Lab notes: redesigning a 93-residue minibinder against 8-oxo-dGTP diphosphatase

The target was 8-oxo-dGTP diphosphatase from Planctomycetota, possibly a single domain of it.

Target sequence: MSLPDLSRVTRVAVAIVEADGAYLVGVRGPDGPLPGYHEFPGGKLNHDERPNDGAVRECLEETGLDVLPVERVYECTHDYPHGRVELTFVLCRPAVAGRPAALGRFEWRLRRELGELKFPEANAPVVALLQSRP

Starting binder, the first reference: PPLRSLRDLSPRARRFLRSAERNLRRLRRSGQLSGPEAREALRAFRRIAMEGSDEEIKRELESLPVPNPVIRRLKRVLLRQFFRDADDRRPYY

Here is the predicted structure of the unmutated complex.
């Protein structure tokens, strides 16, 4: 008999990198869950890692870009089959001016393009917030 | 005996190498790498990709010494994109 571990909580930081009305967005590859979905840079926080620091670290590791955290724009909790996930979405700006080229699978997408992309369900409120920005 | 060709690579290894080549060209065009630096890095990535299974490639890439910080950053991005541990992936977010 196996019961879910309801005490298991995964903390995740997501970097919403914004420059000149565009956002850094990637496409999930074929070898993991939700293949072909769009995503922002991000991942699991280390033990005692602050969400702002985690967003910056994950962005560097996934895109090669140095970014500065600006503010936390959204937080949510979702229950998934593998456990509870606490998500923190951190608005960031590139450390250099403009829209520097990202490495890997990430590229700049205009704010108006975000509505045409498919994001994981947990991201829907954030995408709506970004689309409402001036 | 014949040398191995790109046809012998796994689909993941092929995607890794195409991405490496694309990103090295991007870094060269932006002035962050010289032509010789980009070619040297591509030769190293290609050599590693052609020598084994996906798990062997991951281990070799992790251990590859890269003194150039721009290429080292690219190596880390490619490792994260193509050879990330399963428990590190974001299943639903």
């Amino acid at each position: 008999m196996s019961l879910p571990d309801l005490s298991r909580v995964t903390r995740v930081a997501v970097a919403i990198v914004e420059a000149d009305g565009a956002y850094l967005v990637g496409v999930r590859g074929p070898d993991g869950p939700l293949p072909g979905y769009h995503e922002f840079p991000g991942g699991k926080l280390n033990h005692d890692e602050r969400p702002n620091d985690g967003a910056v670290r994950e962005c560097l590791e996934e895109t090669g870009l140095d970014v500065l955290p600006v503010e936390r724009v959204y937080e949510c909790t979702h229950d998934y089959p593998h456990g509870r996930v606490e998500l923190t979405f951190v608005l960031c700006r590139p450390a250099v001016a403009g829209r520097p080229a990202a490495l890997g699978r990430f590229e700049w997408r205009l704010r108006r393009e975000l509505g045409e992309l498919k994001f994981p369900e947990a991201n829907a409120p954030v995408v709506a917030l970004l689309q409402s920005r001036p | 005996p014949p040398l191995r060709s790109l046809r012998d690579l796994s689909p993941r290894a092929r995607r890794f190498l195409r991405s490496a080549e694309r990103n090295l060209r991007r870094l060269r065009r932006s002035g962050q790498l010289s032509g010789p630096e980009a070619r040297e890095a591509l030769r190293a990535f290609r050599r590693i990709a052609m020598e084994g299974s996906d798990e062997e490639i991951k281990r070799e890439l992790e251990s590859l010494p890269v003194p150039n910080p721009v290429i080292r950053r690219l190596k880390r991005v490619l490792l994260r994109q193509f050879f990330r541990d399963a428990d590190d992936r974001r299943p639903y977010y």

All structures, contacts and gains or losses in binding described here were computed; none was measured.

The first mutant carried R26W, V77L and R90K. In the reference, the binder's Arg26, on helix 1, lay against the target's Ala101 and hydrogen-bonded to the backbone of Ala102. Val77, on helix 4, sat against Glu62, Thr63 and Leu103. Arg90, in the C-terminal loop, paired with Glu39 and covered Gly42 and Gly43. Per the model, binding moved sharply downward, and the reference stayed as it was. The new complex was not placed reliably enough for contacts to be read, so the loss can be neither explained nor assigned to one mutation.

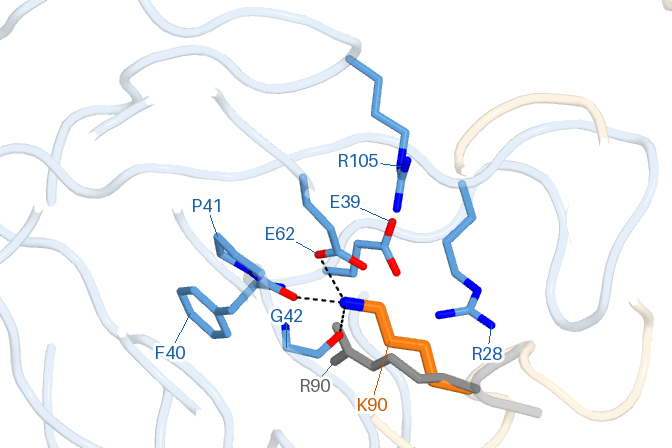
Close-up of R90K, with the old side chain in gray, the new one in orange and target residues including Arg28, Glu39 and Gly42 in blue. In every panel, a dashed line is a polar contact in that particular model; a bond that most other predictions lack is treated as absent in the text.

The next mutant carried R26K and R80K. Arg80, on helix 4, faced an acidic patch of the target, forming salt bridges with Glu58, Glu61 and Glu62 while sitting close to the like-charged Arg57. The complex formed by the target and the binder bearing both mutations was likely tighter than with the reference, so both were kept. Lys26 still hydrogen-bonded to the backbone of Ala102 and added a salt bridge with the target's Glu107. Lys80 held Glu58 and Glu61 but gave up its charge pairing with Glu62. The new Glu107 pairing may have helped, though the two mutations were not separated.

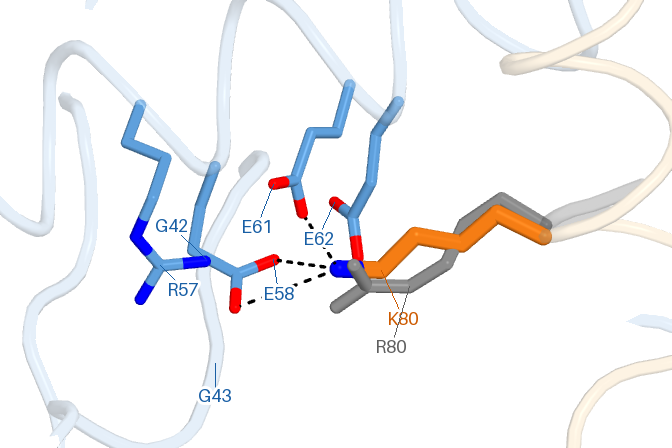
Close-up of R80K near the target's Arg57, Glu58, Glu61 and Glu62.

L3A, R43A and A86S were then made together. Leu3 (N-terminal loop), Arg43 (helix 2) and Ala86 (a loop) had no lasting contact with the target. Binding under the three mutations was predicted to be preserved, and the reference was unchanged. The new residues made no lasting contact either, which probably explains why trimming two side chains and adding a small hydroxyl mattered so little.

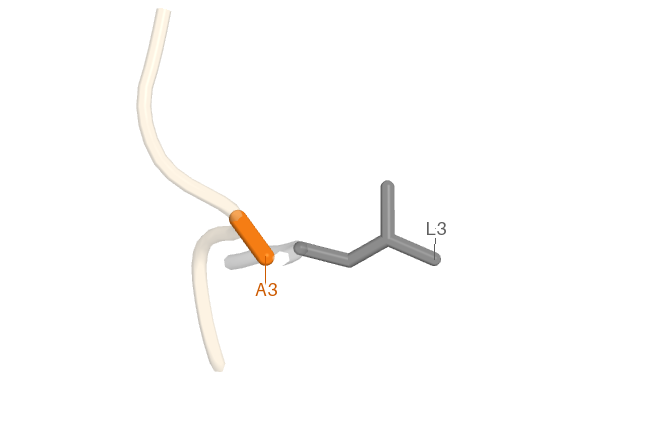
Close-up of L3A, where no target residue is close enough to be drawn.

The following mutant combined Q81W, R90L and Y92I. Gln81, on helix 4, came near the target's Gly104 and Arg105; Arg90 held Glu39; Tyr92, in the C-terminal loop, rested on Pro33, Leu34 and Tyr80. With these mutations the complex was expected to be less stable, and the reference was retained. Trp81 gained contacts with Arg105 and Phe106 and a hydrogen bond to the backbone of Glu62. Leu90 touched Lys44 and Tyr80, and Ile92 moved onto His78, Tyr80 and Val85. New contacts did not bring a gain; losing the aromatic ring at 92 is one possible cause, but the three mutations were not tested apart.

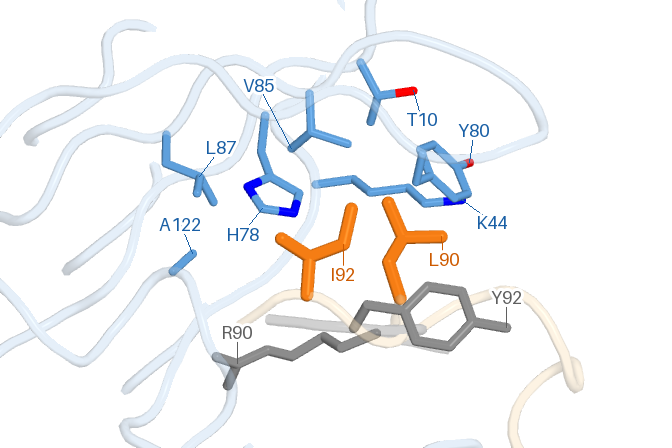
Close-up of R90L and Y92I, with target residues including Lys44, His78, Tyr80 and Val85.

K26I, R76Y and K80L came next. Lys26 held the backbone of Ala102 and paired with Glu107; Arg76, on helix 4, paired with Glu61; Lys80 paired with Glu58 and Glu61. Probably, this trio left the binder binding the target much less tightly, so the reference stood. Ile26 and Tyr76 kept only light contact, while Leu80 still covered Glu61 and Glu62 but could not pair with them. Arg73 also lost its links to Gly64 and Asp66. Greasy side chains in place of lysines facing acids are a likely part of the problem.

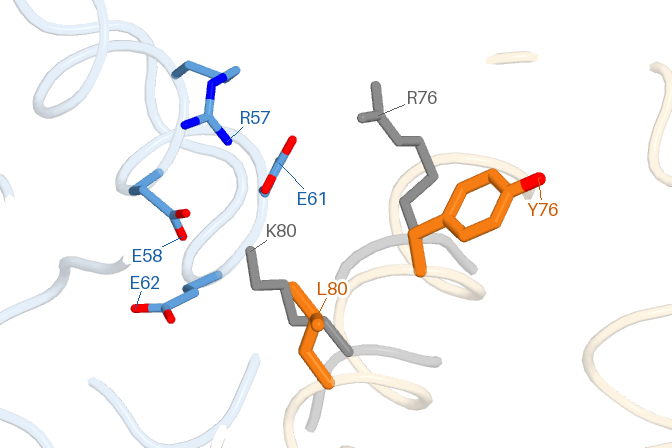
Close-up of K80L and R76Y beside the target's Arg57, Glu58, Glu61 and Glu62.

Another mutant paired R76Q with Y93Q. Arg76 had its salt bridge with Glu61, and Tyr93, near the C-terminus, lay against the target's Val12, Val85 and Leu87. With both in place, predicted binding was about the same as for the reference, which did not change. Gln76 could only hover near Glu61. Gln93 settled on Pro33 and Leu34, its backbone hydrogen-bonded to Tyr80, while Arg90 picked up Glu62 and Pro91 reached Val12 and Lys44. Those gains may have offset what was lost.

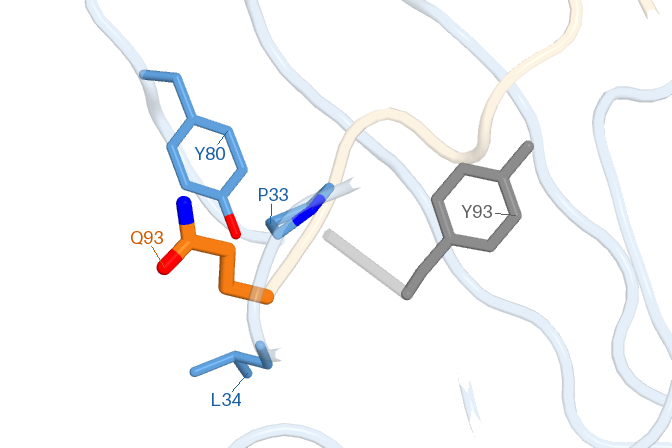
Close-up of Y93Q, the old binder laid onto the new pose, with the target's Pro33, Leu34 and Tyr80.

Y93Q was tried again, now with L3A. Tyr93 had the same three hydrophobic neighbors, and Leu3 again touched nothing. Per the model, binding moved neither up nor down, and the reference remained. Gln93 was only loosely placed this time, near Val14, Leu87 and Ala122 among others. Arg90 and Pro91 again made the new contacts with Glu62, Val12 and Lys44. The tail seems able to rearrange around a polar residue at 93.

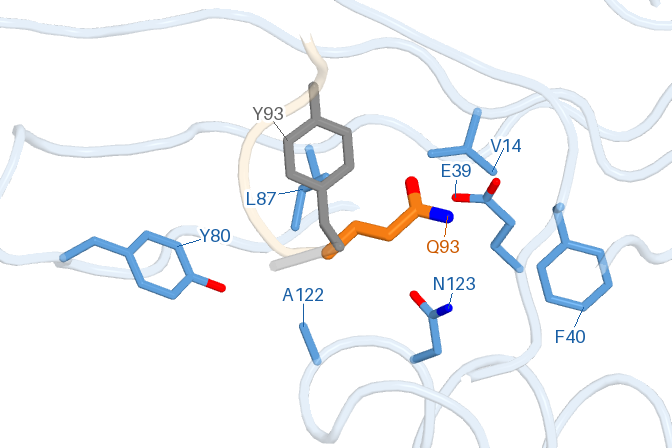
Close-up of Y93Q among target residues including Val14, Glu39, Tyr80 and Leu87.

R12K, R84K and R90N were combined next. Arg12, on helix 1, paired with Asp31; Arg84, in the loop after helix 4, paired with Glu62; Arg90 paired with Glu39 and covered the two glycines. The complex of the target with this mutant was likely no different from that with the reference, which was kept. Lys12 only grazed Asp31, Lys84 no longer paired with Glu62, and Asn90 retained just the backbone hydrogen bond to Arg28. These charge pairs therefore look individually expendable, at least in the model.

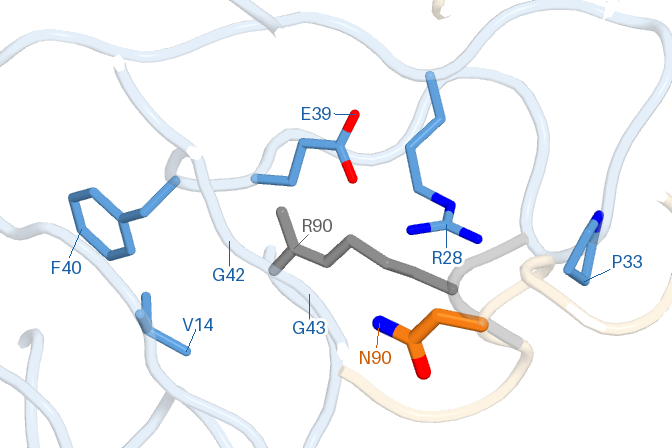
Close-up of R90N, with target residues including Arg28, Glu39, Gly42 and Gly43.

V77Y and R90Q followed. Val77 sat against Glu62, Thr63 and Leu103, and Arg90 had its usual contacts with Glu39 and the glycines. Binding to the target was predicted to be badly impaired, leaving the reference in place. Tyr77 still met Glu62 and Leu103 and now Gly104, but Gln90 held nothing. Arg12 let go of Asp31, and Arg73 lost the backbone of Gly64. Since Asn90 had come without a predicted cost, the bulk of Tyr77 is the likelier culprit, though Gln90 was not tested alone.

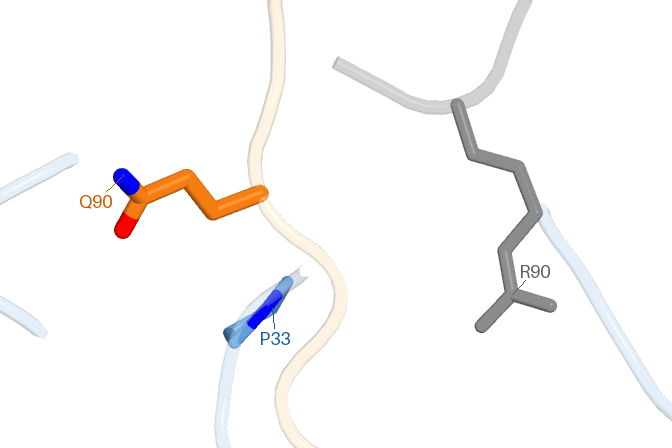
Close-up of R90Q, the old binder laid onto the new pose, with the target's Pro33.

R73Y and L74V changed two neighbors on helix 4. Arg73 lay on Leu60 and Gly64, hydrogen-bonded to the backbone of Gly64 and paired with Asp66; Leu74 rested on Leu103. Assuming the binder acquired both mutations, the complex was expected to be less stable, and they were not kept. Tyr73 kept only Leu60, while the shorter Val74 had slight contact with Leu103. Losing a positive charge beside Asp66 and some hydrophobic cover over Leu103 could each have contributed.

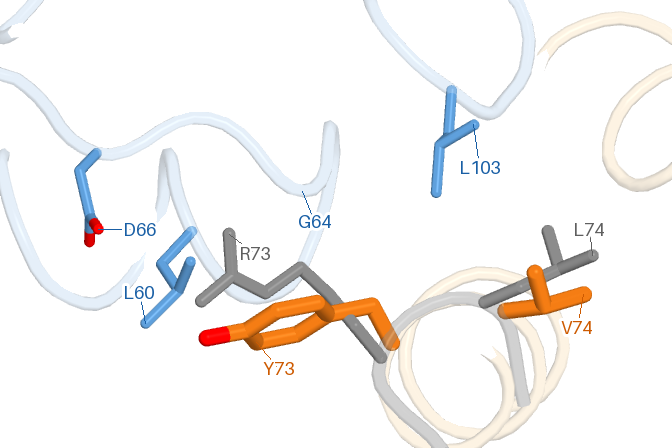
Close-up of R73Y and L74V, with the target's Leu60, Gly64, Asp66 and Leu103.

K26R, which restored the starting residue, was joined to Y92S. Lys26 held Ala102's backbone and Glu107; Tyr92 covered Pro33, Leu34 and Tyr80. Probably, the pair left the binder binding the target less tightly, and the reference stayed. Arg26 returned to Ala101 and the backbone of Ala102 but lost Glu107. Ser92 touched only Pro33, too small to replace the ring. Either change could underlie the loss.

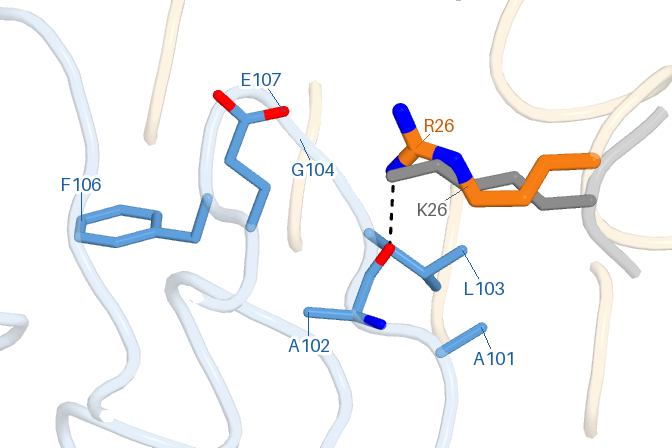
Close-up of K26R, with target residues including Ala101, Ala102, Leu103 and Glu107.

K26Y and V77Q were tested together. Lys26 had its two polar links, to Ala102 and Glu107, and Val77 its contacts with Glu62, Thr63 and Leu103. With both in place, predicted binding was far weaker than for the reference, which was retained. The pose was again too uncertain to show what the new residues did. Tyrosine lacks lysine's charge and glutamine is more polar than valine, so either swap might have hurt; the contacts cannot decide.

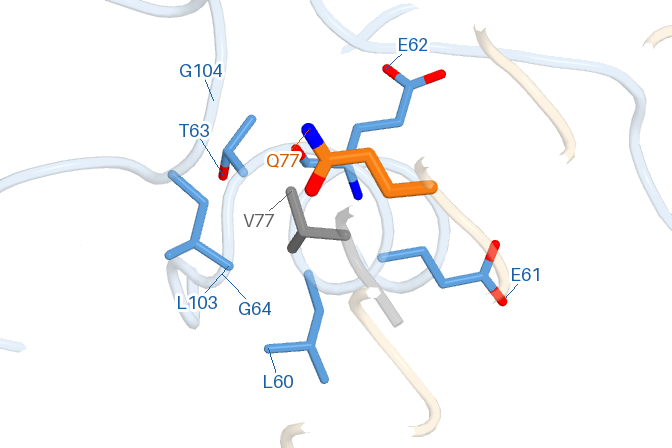
Close-up of V77Q, with target residues including Glu62, Thr63 and Leu103.

P2R and R18E accompanied a further Y93Q. Pro2, in the N-terminal loop, and Arg18, on helix 1, had no lasting contact with the target, whereas Tyr93 lay on Val12, Val85 and Leu87. Per the model, binding stayed level, and so did the reference. Arg2 and Glu18 remained out of contact, even though the charge at 18 had been reversed. Gln93 was once more loosely held, and Arg90 once more paired with Glu62. Distance from the target probably accounts for the indifference at 2 and 18.

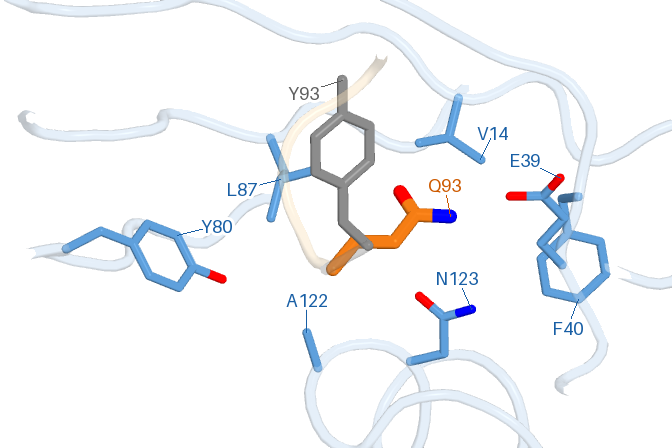
Close-up of Y93Q, with target residues including Val14, Phe40, Tyr80 and Leu87.

R73E and L74F returned to the helix 4 pair. Arg73 was linked to Gly64 and Asp66, and Leu74 covered Leu103. The complex with this mutant was likely much looser than with the reference, so neither mutation was carried forward. Phe74 still covered Leu103, but Glu73 merely lay near Gly64, its salt bridge gone. A negative side chain near the target's Asp66 should be repelled, a plausible main cause, although Phe74 was not tested separately.

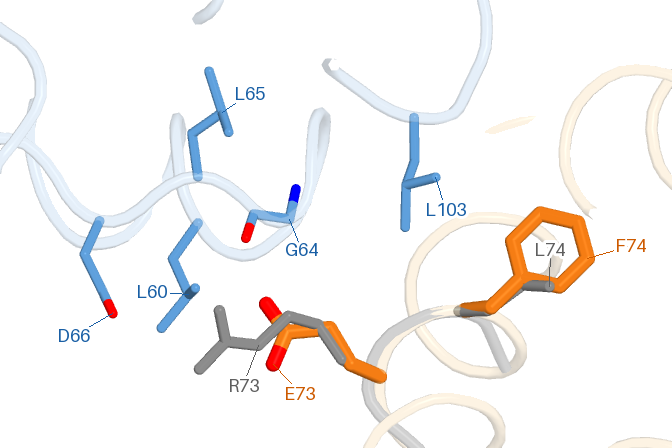
Close-up of R73E and L74F, with target residues including Leu60, Gly64, Asp66 and Leu103.

K80R, again a return to the starting residue, was paired with Y93W. Lys80 paired with Glu58 and Glu61, and Tyr93 lay on Val12, Val85 and Leu87. Binding to the target was predicted to be preserved, and the reference did not move. Arg80 regained Glu62 as a third partner, and Trp93 covered Val12, Gly43 and Leu87. Either positive residue seems to suit the acids facing position 80, unless the tryptophan masked a small difference.

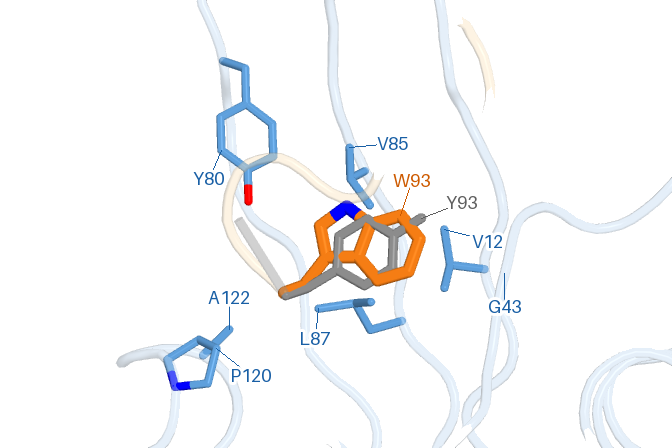
Close-up of Y93W, with target residues including Val12, Gly43, Val85 and Leu87.

R12I and P91M came next. Arg12 paired with Asp31, while Pro91, in the C-terminal loop, made a backbone hydrogen bond to Arg28. With both mutations, the complex was expected to be as stable as before, and the reference was kept. Ile12 touched nothing lasting. Met91 preserved the backbone bond and added contacts with Pro33 and His82, which may have made up for the lost salt bridge.

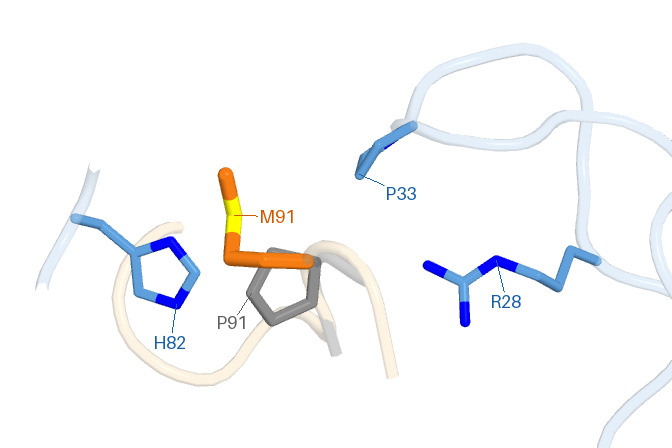
Close-up of P91M, with the target's Arg28, Pro33 and His82.

S63G, R90H and Y93F formed another mutant. Ser63, on helix 3, was out of contact; Arg90 held Glu39 and the glycines; Tyr93 had its three hydrophobic neighbors. Probably, these mutations left the binder binding the target just as tightly, and the reference stood. His90 touched only Lys44, and Phe93 kept Val12 and Leu87. The hydroxyl of Tyr93 therefore appears unnecessary.

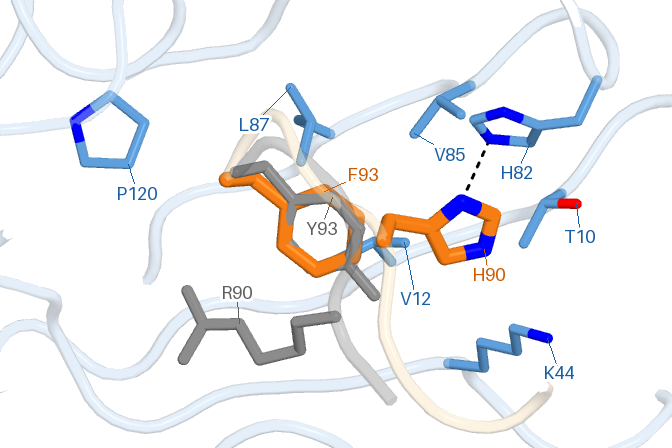
Close-up of Y93F and R90H, with target residues including Val12, Lys44, Val85 and Leu87.

R12K, R89Y and R90P were then combined. Arg12 paired with Asp31, Arg89 had only light contact with Asp31 and Gly32, and Arg90 held Glu39 and covered the glycines. With all three in place, predicted binding was stronger than for the reference, and all three were kept. Lys12 retained the Asp31 salt bridge. Tyr89 spread over Asp31, Gly32 and Pro33, while Pro90 kept little contact. Pro91 moved onto Thr10 and Lys44, even as Arg15 lost Pro30 and Asp31. The broad aromatic surface of Tyr89 is a reasonable explanation, but Pro90 may have helped by reshaping the loop.

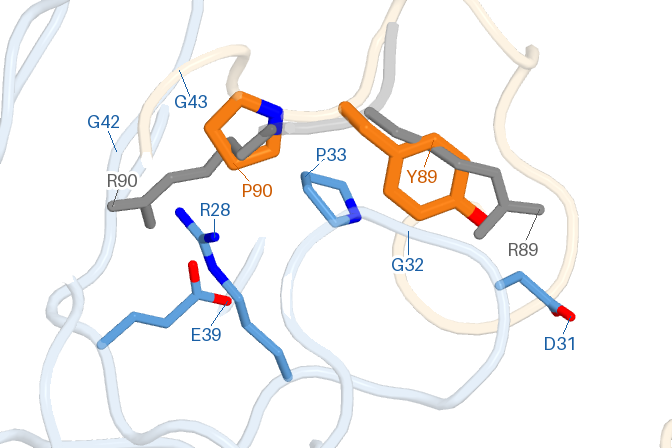
Close-up of R90P and R89Y, with target residues including Asp31, Gly32, Pro33 and Glu39.

That mutant was the best design overall, predicted to bind more tightly than the starting binder. It differed from the start by R12K, R26K, R80K, R89Y and R90P.

Best binder sequence: PPLRSLRDLSPKARRFLRSAERNLRKLRRSGQLSGPEAREALRAFRRIAMEGSDEEIKRELESLPVPNPVIRRLKRVLLKQFFRDADDYPPYY

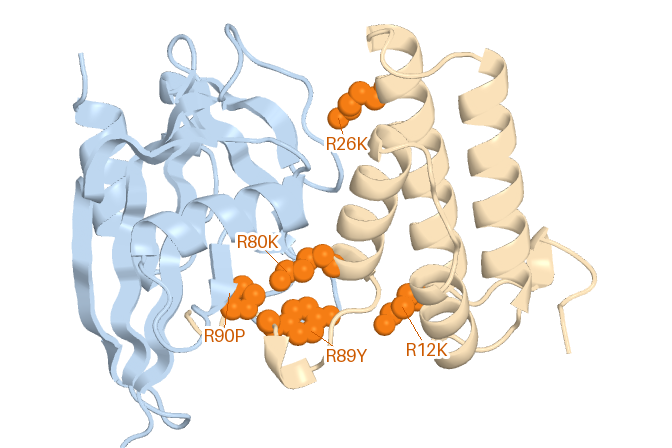
The whole final complex, with the target in pale blue, the binder in pale orange and the side chains that differ from the start as orange spheres.

Taken together, the predictions favor a binder that meets this target with two helices and a C-terminal loop. On helix 4, position 73 wants a positive charge for Asp66 and the backbone of Gly64; tyrosine and glutamate there both accompanied losses. Position 74 favors leucine over Leu103, though it was only ever changed along with 73. Position 77 favors valine: leucine, tyrosine and glutamine all appeared in mutants that fell badly, each with other changes. Position 80 should carry lysine or arginine to face Glu58 and Glu61, and leucine looks risky. On helix 1, position 26 favors a long, positively charged side chain that reaches the backbone of Ala102, with lysine perhaps ahead of arginine; bulky or greasy replacements came with large losses.

In the loop, tyrosine at 89 is favored against Asp31, Gly32 and Pro33, and an aromatic residue at 92 looks worth keeping, since isoleucine and serine both accompanied losses. Position 93 is forgiving: tyrosine, phenylalanine, tryptophan and glutamine came out about level. Arginine is not essential at 90, nor is a salt bridge from position 12. The main things to avoid are negative charge near Asp66, uncharged side chains facing the acidic patch, and crowding or polarity at 77. Most of these lessons come from combined mutations, so single changes would be the natural next check.